# Side-chain swaps in a minibinder against glycine cleavage system H protein

The target is the glycine cleavage system H protein from Actinomycetota.

Target sequence: MNIPEDLMYSADHQWIRVEEDGVIRIGVTDYAQDALGEVVFVDLPEIDLEIEKGNMLGEVESSKSVSEISAPMSGKIIEINDDLEVYPMKINEDPYGEGWICLMRTDGSNPIDVLLDADSYRLILEG

Starting minibinder sequence: GSYRRRERITFVVEFRLNGRSLPMRIRLPVNEDTIEVFKRKVRRIIRKHFPDIDEEELERVVEELAKQVQ

Here is the predicted structure of the unmutated complex.
């Protein structure tokens, strides 16, 4: 199970990469894509959506189930990976790269105060 | 009560050019902007995968695909 040390994570099995200018990149973890199985559809948020932490920003549908994507932080969606509307299996093939879902500009909250590091996330998986 | 969720519609369309196929599955809330959002997403996807496409042809294709889903 791949858990990159340079990312942050949520308890809902999302990875977060902190980028410049208060922007975070969001996707689902290797654990999440494996648990989902073959992804066939992604319901992406609209650009400019303002959303609070914990509210649903999208969905991932696999051959086995449908899983919600919850906002890991509050902010505004500024970009989406609309390649997933053509190639949703990128979530399975490259969850930490081409399988990214969206970019969010946060409301100024510090990711360290809200998100987990890799070691803390690994402990959630071990449960 | 008030409706906090909107019904959604799934659009399944395909663009083909020069033997390449670009299938698209787009799910959007049903409202007065649905078709315009659909057009923006389709335009963005086609332009990304066919960067040399003529802009007038792109607009004709986008309008044609929008008619197919209405």
């Amino acid at each position: 199970m791949n858990i990159p040390e340079d990312l942050m994570y949520s308890a809902d099995h999302q990875w977060i990469r902190v980028e410049e200018d208060g922007v975070i990149r969001i996707g689902v973890t290797d654990y999440a894509q494996d648990a989902l199985g073959e992804v066939v559809f992604v319901d992406l948020p609209e650009i400019d959506l303002e959303i609070e932490k914990g509210n649903m920003l999208g969905e991932v549908e696999s051959s086995k189930s449908v899983s919600e994507i919850s906002a890991p932080m509050s902010g505004k969606i500024i970009e989406i990976n609309d390649d997933l509307e053509v190639y949703p299996m990128k979530i399975n093939e490259d969850p930490y790269g081409e399988g990214w879902i969206c970019l969010m500009r946060t409301d100024g909250s510090n990711p360290i105060d809200v998100l987990l590091d890799a070691d803390s996330y690994r402990l959630i998986l071990e449960g | 009560g008030s409706y906090r969720r909107r019904e959604r519609i799934t659009f399944v369309v395909e663009f083909r050019l020069n033997g390449r196929s670009l299938p698209m599955r787009i799910r959007l809330p049903v409202n007065e902007d649905t078709i315009e959002v659909f057009k923006r997403k389709v335009r963005r996807i086609i332009r990304k995968h066919f960067p040399d496409i003529d802009e007038e042809e792109l607009e004709r294709v986008v309008e044609e695909l929008a008619k197919q889903v209405q």

All structures here are computed, and the effects on binding are estimates drawn from them that no experiment has tested.

## 1. K41R

With K41R, in the binder's first helix, predicted binding is far stronger. The starting design has no reliable placement on the target, whereas this variant settles on a site. The new arginine forms salt bridges with target E46 and E85 and rests against I80, D82 and E85. Lysine carries the same charge, so the likely advantage is arginine's longer reach and broad guanidinium group, which can engage several neighbours at once. This variant becomes the template, the design on which further swaps are made.

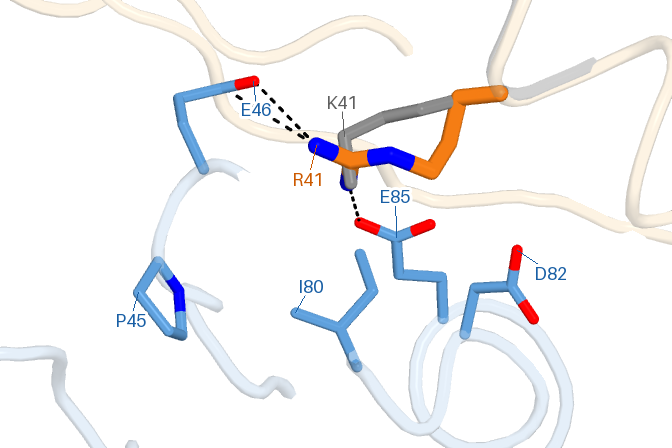
The binder's K41R swap, with the old side chain in gray, the new one in orange and target P45, E46, I80, D82 and E85 in blue. The close-ups each come from a single predicted structure, whose polar contacts are dashed; only those that persist from model to model count as bonds in the text.

## 2. P23Y

The modelled interaction gets weaker with P23Y, in the binder's second strand. Proline only grazes target E85 and V86, and the larger tyrosine does no more. Meanwhile, neighbouring binder L22 loses its contact with target V86. Proline restricts the backbone, so its value here may lie in shaping the strand. The template keeps P23.

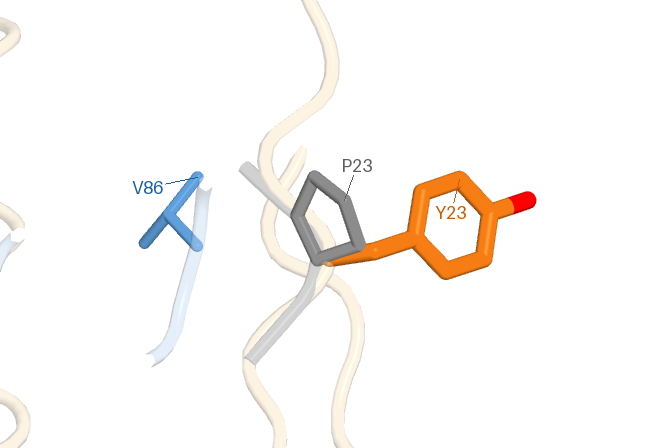
P23Y on the binder, shown with target V86.

## 3. K48R

The variant carrying K48R, in the first helix, is expected to be a stronger binder. The old lysine lies against target D83 and forms a salt bridge with it, while arginine pairs with both D82 and D83. Its forked tip seems better suited to spanning adjacent carboxylates. The template now carries K41R+K48R.

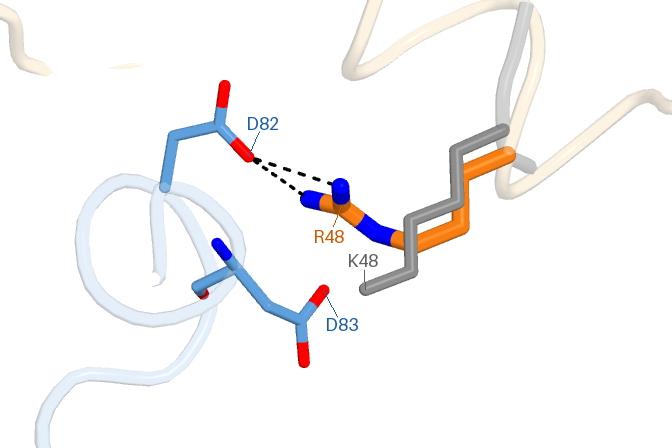
The binder's K48R swap beside target D82 and D83.

## 4. H49K

Predicted binding is much weaker after H49K, one position further along the helix. Histidine makes a hydrogen bond to target D83 and leans on Y87. Lysine forms a salt bridge with D83 but gives up Y87, and binder P29 also loses touch with target E46. The added charge apparently cannot replace the fit against the tyrosine ring, even on so acidic a surface. H49 stays.

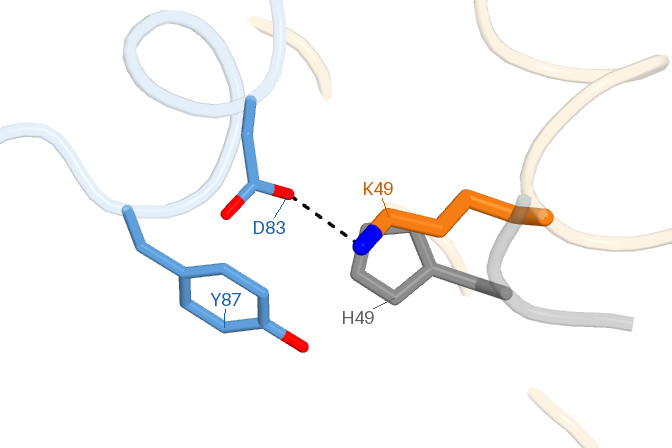
H49K on the binder, with target D83 and Y87.

## 5. I26M+H49E

Combining I26M in the second strand with H49E in the first helix makes the modelled interaction weaker. Methionine rests on target E85 as isoleucine does. Glutamate keeps the contact with target Y87 and adds a hydrogen bond to it, but brings a negative charge close to target D83.

Elsewhere, binder R25 and R27 gain salt bridges to target E61 and E59, respectively, and binder I45 meets target V86. Against that, binder R41 stops packing against target D82 and E85, and binder R44 loses its hydrogen bond to the backbone of target I80. Repulsion is a plausible cost, though this variant cannot separate the two swaps. The pair is not adopted.

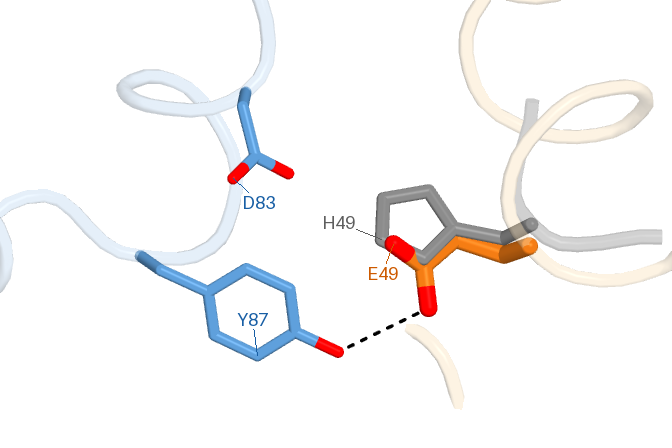
The H49E swap of this pair, near target D83 and Y87.

## 6. G1R+R27V

G1R+R27V, which alters the binder's N-terminus and second strand, is expected to give a far weaker binder. In the template, G1 has no lasting contact with the target, while R27 lies across target F41 and D43. The variant cannot be placed with confidence, so its contacts are unknown. A short, branched valine may fail to cover the surface that arginine reaches, but an effect of G1R cannot be excluded. Both swaps are dropped.

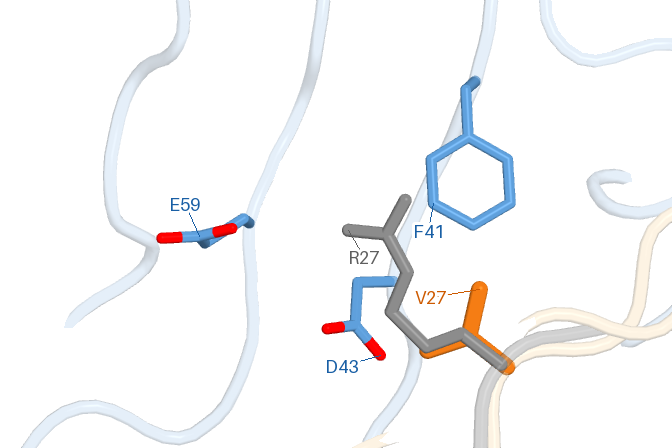
R27V with target F41, D43 and E59, the variant superimposed on the earlier design's pose.

## 7. P23Y

P23Y returns, now on the template containing R48, and predicted binding is again weaker. Both proline and tyrosine merely brush target E85 and V86, and binder L22 once more comes away from V86. The repeat suggests a local cost that the changed helix does not relieve. The template is unchanged.

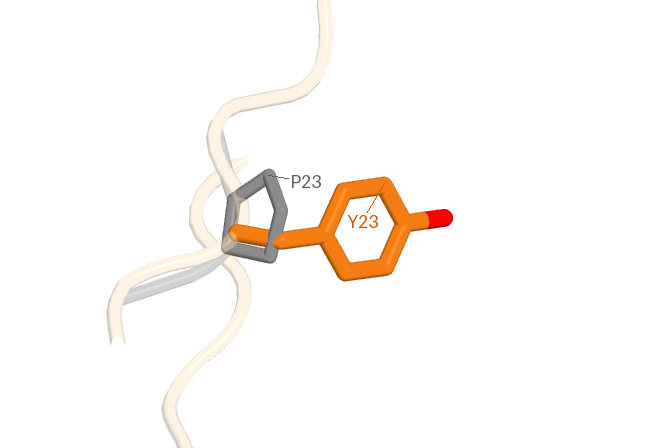
P23Y on the binder, with no target residue near enough to draw.

## 8. R4W+I26M

With R4W in the N-terminal loop and I26M in the second strand, the modelled interaction gets stronger. Binder R4 has no stable partner, but tryptophan settles against target D43, L44, P45, M56, L57 and G58 and makes a hydrogen bond to the backbone of M56. Next to it, binder Y3 gains contacts with target P45 and E46. Binder position 26 touches target E85 both before and after.

An indole ring suits this largely nonpolar patch, offering a wide face and an NH donor. The contacts point to W4 as the main contributor, although neither swap is tested alone. Both join the template.

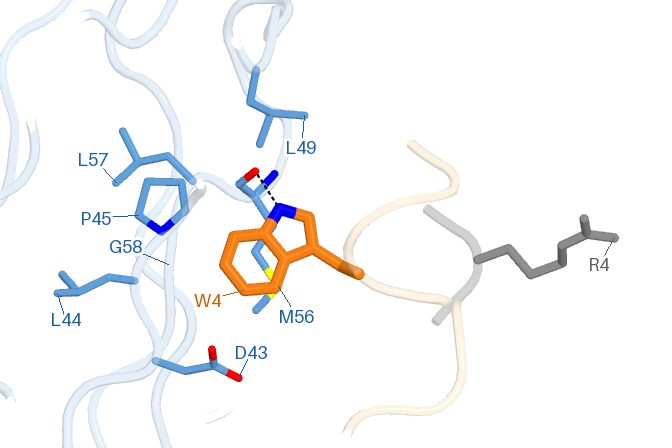
R4W among target D43, L44, P45, L49, M56, L57 and G58, with the old binder overlaid on the new pose.

## 9. E36D

Predicted binding is about the same with E36D, in the first helix. Neither glutamate nor the shorter aspartate holds a contact with the target. The swap also preserves the charge, so there is probably little for the target to sense. The template retains E36.

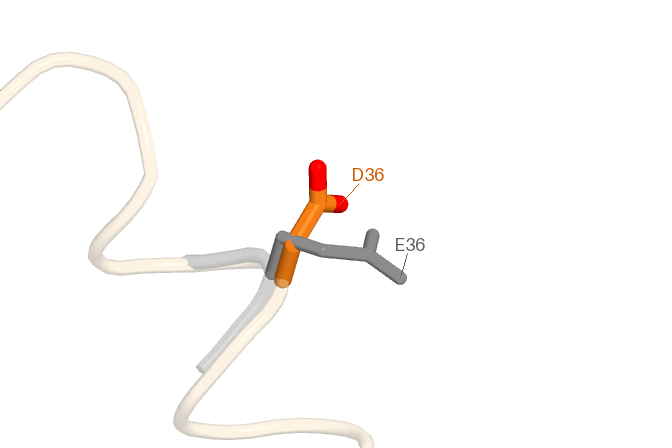
The binder's E36D swap, with no target residue within drawing distance.

## 10. H49E

On its own, H49E is expected to make a weaker binder. Glutamate still sits against target Y87 and hydrogen bonds to it, but histidine's hydrogen bond to target D83 gives way to a close approach of negative charges. This time the swap is isolated, which supports repulsion as a cost in variant 5 too.

Read alongside H49K, the result suggests that histidine satisfies both target neighbours, while lysine suits only D83 and glutamate only Y87. Histidine remains in the template.

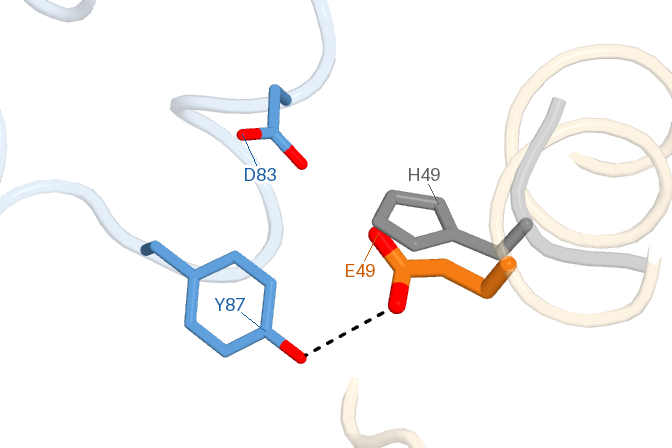
Binder swap H49E alongside target D83 and Y87.

## 11. E32G

E32G, in a binder loop, leaves the modelled interaction essentially unchanged. This position makes no persistent contact with the target as either residue. The loop appears to tolerate both the lost charge and glycine's added flexibility, but the swap is not carried forward.

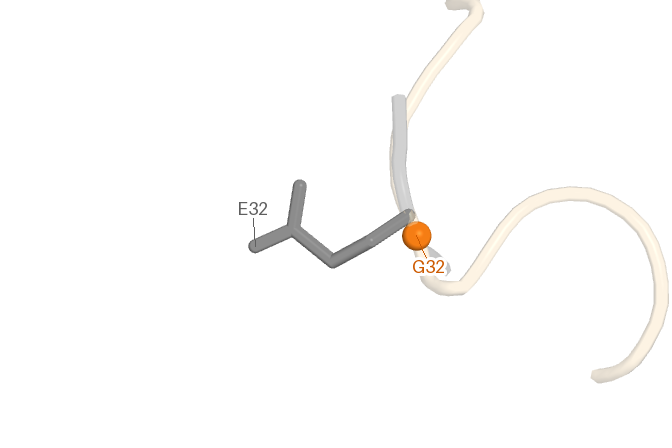
E32G on the binder, with no target residue close enough to appear.

## 12. P23Y+H49E

When P23Y and H49E are made together, predicted binding is weaker. Tyrosine again only skims target E85 and V86, and glutamate again engages target Y87 while sitting near the like charge of D83. Binder R20 gains a hydrogen bond to target Y87, which evidently does not compensate. Each swap is unfavorable alone, and neither rescues the other. The template stands.

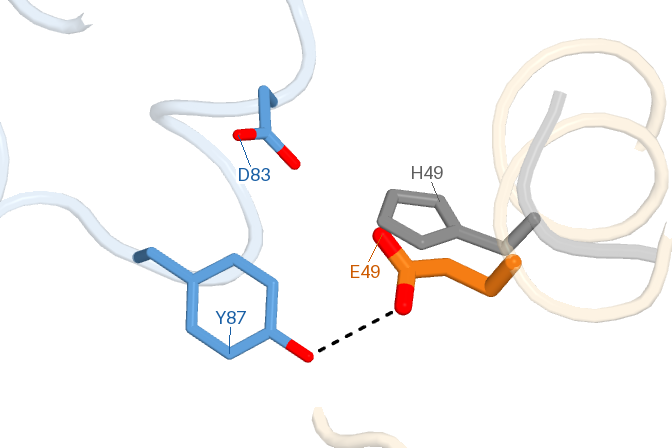
H49E from the paired variant, drawn with target D83 and Y87.

## 13. R27M

The modelled interaction weakens with R27M, in the second strand. In the current template, arginine both lies against target F41 and D43 and forms a salt bridge with D43. Methionine preserves the packing but has no charge to pair with the aspartate, which probably explains the loss. A new salt bridge between binder R25 and target E61 does not make up the difference, and R27 is kept.

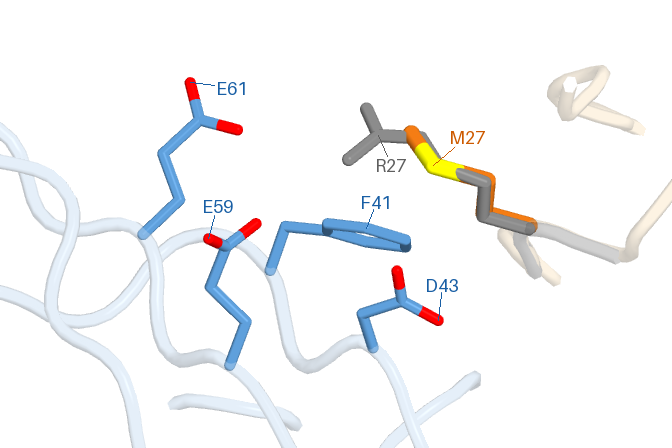
R27M on the binder, with target F41, D43, E59 and E61.

## 14. I45Y

The variant with I45Y, in the first helix, is expected to be a much weaker binder. Isoleucine nestles against target D82 and V86, amid the contacts made by binder R41, R48 and H49. With tyrosine, no dependable bound arrangement emerges. There are no new contacts to inspect, but the long ring may be too bulky to let the helix seat itself. I45 stays in place.

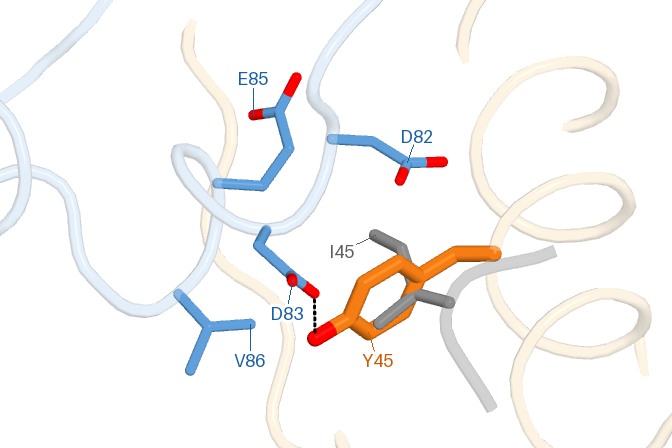
The binder's I45Y swap, shown with target D82, D83, E85 and V86.

## 15. R27Y

Predicted binding is far weaker with R27Y. Like methionine, tyrosine keeps contact with target F41 and D43 and loses the salt bridge to D43. Binder R40 and R41 gain salt bridges to target E46 without rescuing the variant. The contacts do not explain why tyrosine fares worse than methionine, though a rigid ring may fit less easily than a flexible chain. The template again keeps R27.

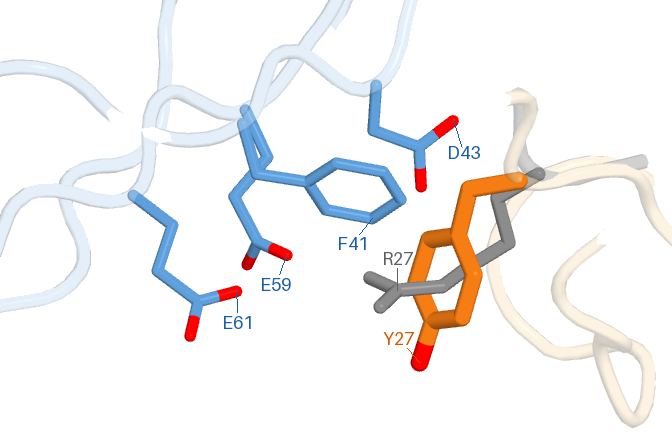
Binder swap R27Y near target F41, D43, E59 and E61.

## 16. K67R

K67R, in the second helix, makes no appreciable difference to predicted binding. Neither side chain engages the target in a sustained way. The contrast with binder positions 41 and 48 suggests that trading lysine for arginine helps where target carboxylates are within reach. The swap is left out.

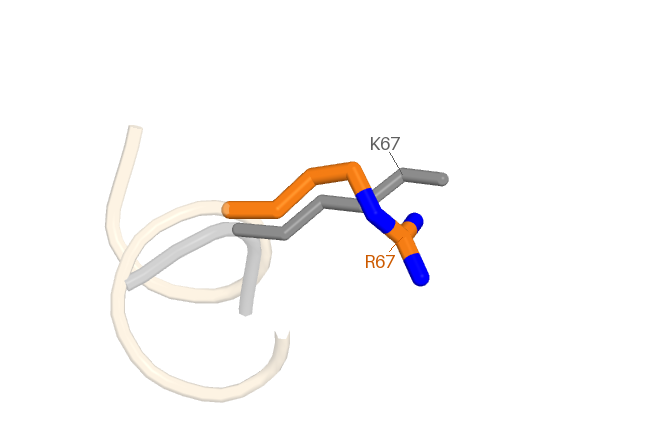
K67R on the binder, with no target residue near enough to show.

## 17. Y3E+M24I

The modelled interaction gets weaker with Y3E+M24I, in the N-terminal loop and second strand. Binder Y3 hydrogen bonds to the backbone of target L44 and rests on P45, E46 and L49, whereas glutamate retains only L49. Binder W4 also loses target P45, although binder R41 regains a salt bridge to target E46. At binder position 24, either residue hardly reaches target E85 and V86.

Losing the aromatic ring is the likelier cause, but the paired swaps leave that unproven. Neither is kept.

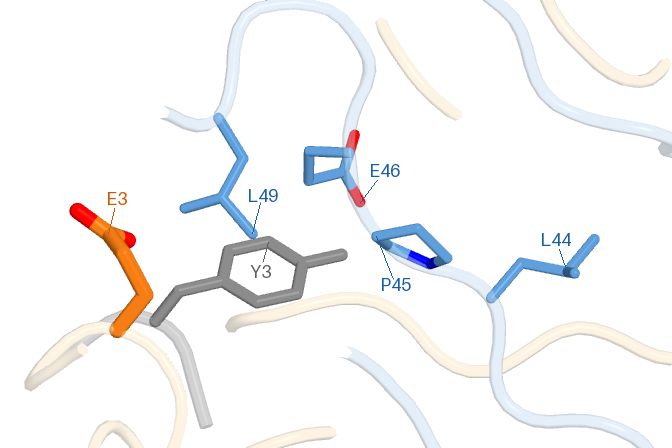
The binder's Y3E swap beside target L44, P45, E46 and L49.

## The resulting design

The best design overall is variant 8, which carries R4W+I26M+K41R+K48R and is expected to be a far stronger binder than the starting design.

Final sequence: GSYWRRERITFVVEFRLNGRSLPMRMRLPVNEDTIEVFKRRVRRIIRRHFPDIDEEELERVVEELAKQVQ

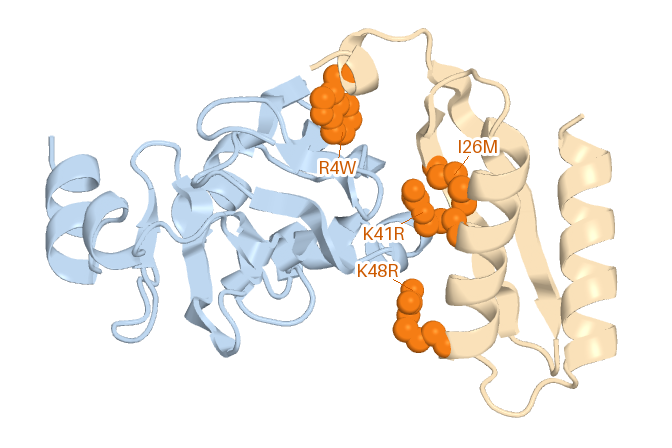
The whole final complex, with the target in pale blue, the binder in pale orange and the side chains that differ from the start as orange spheres.

## What this target wants from a binder

The predictions favor arginines along the binder's first helix, facing the target's acidic stretch. Binder R41 pairs with target E85, R44 with target E79 and D82, and R48 with target D82 and D83. At 41 and 48, arginine outperforms lysine. The same helix is best served by a compact hydrophobic isoleucine at 45, against target V86, and by histidine at 49, which reaches both target D83 and Y87.

On the strands, the models favor a long, positive side chain at binder position 27, covering target F41 and pairing with D43. Binder R8 also pairs with target D43, while binder R25 touches target F41 and makes a main-chain hydrogen bond with E85. Binder M26 rests on target E85 too, though its advantage over isoleucine is unestablished. In the N-terminal loop, aromatic residues at 3 and 4 appear to suit the patch around target L44, P45 and M56, on evidence from paired swaps.

The predictions argue against tyrosine at binder positions 23, 27 and 45, against removing the charge at 27, and against lysine or glutamate at 49. An extra salt bridge is no guarantee of stronger predicted binding when an existing contact is lost, and the swaps tried away from the interface, at 32, 36 and 67, change little.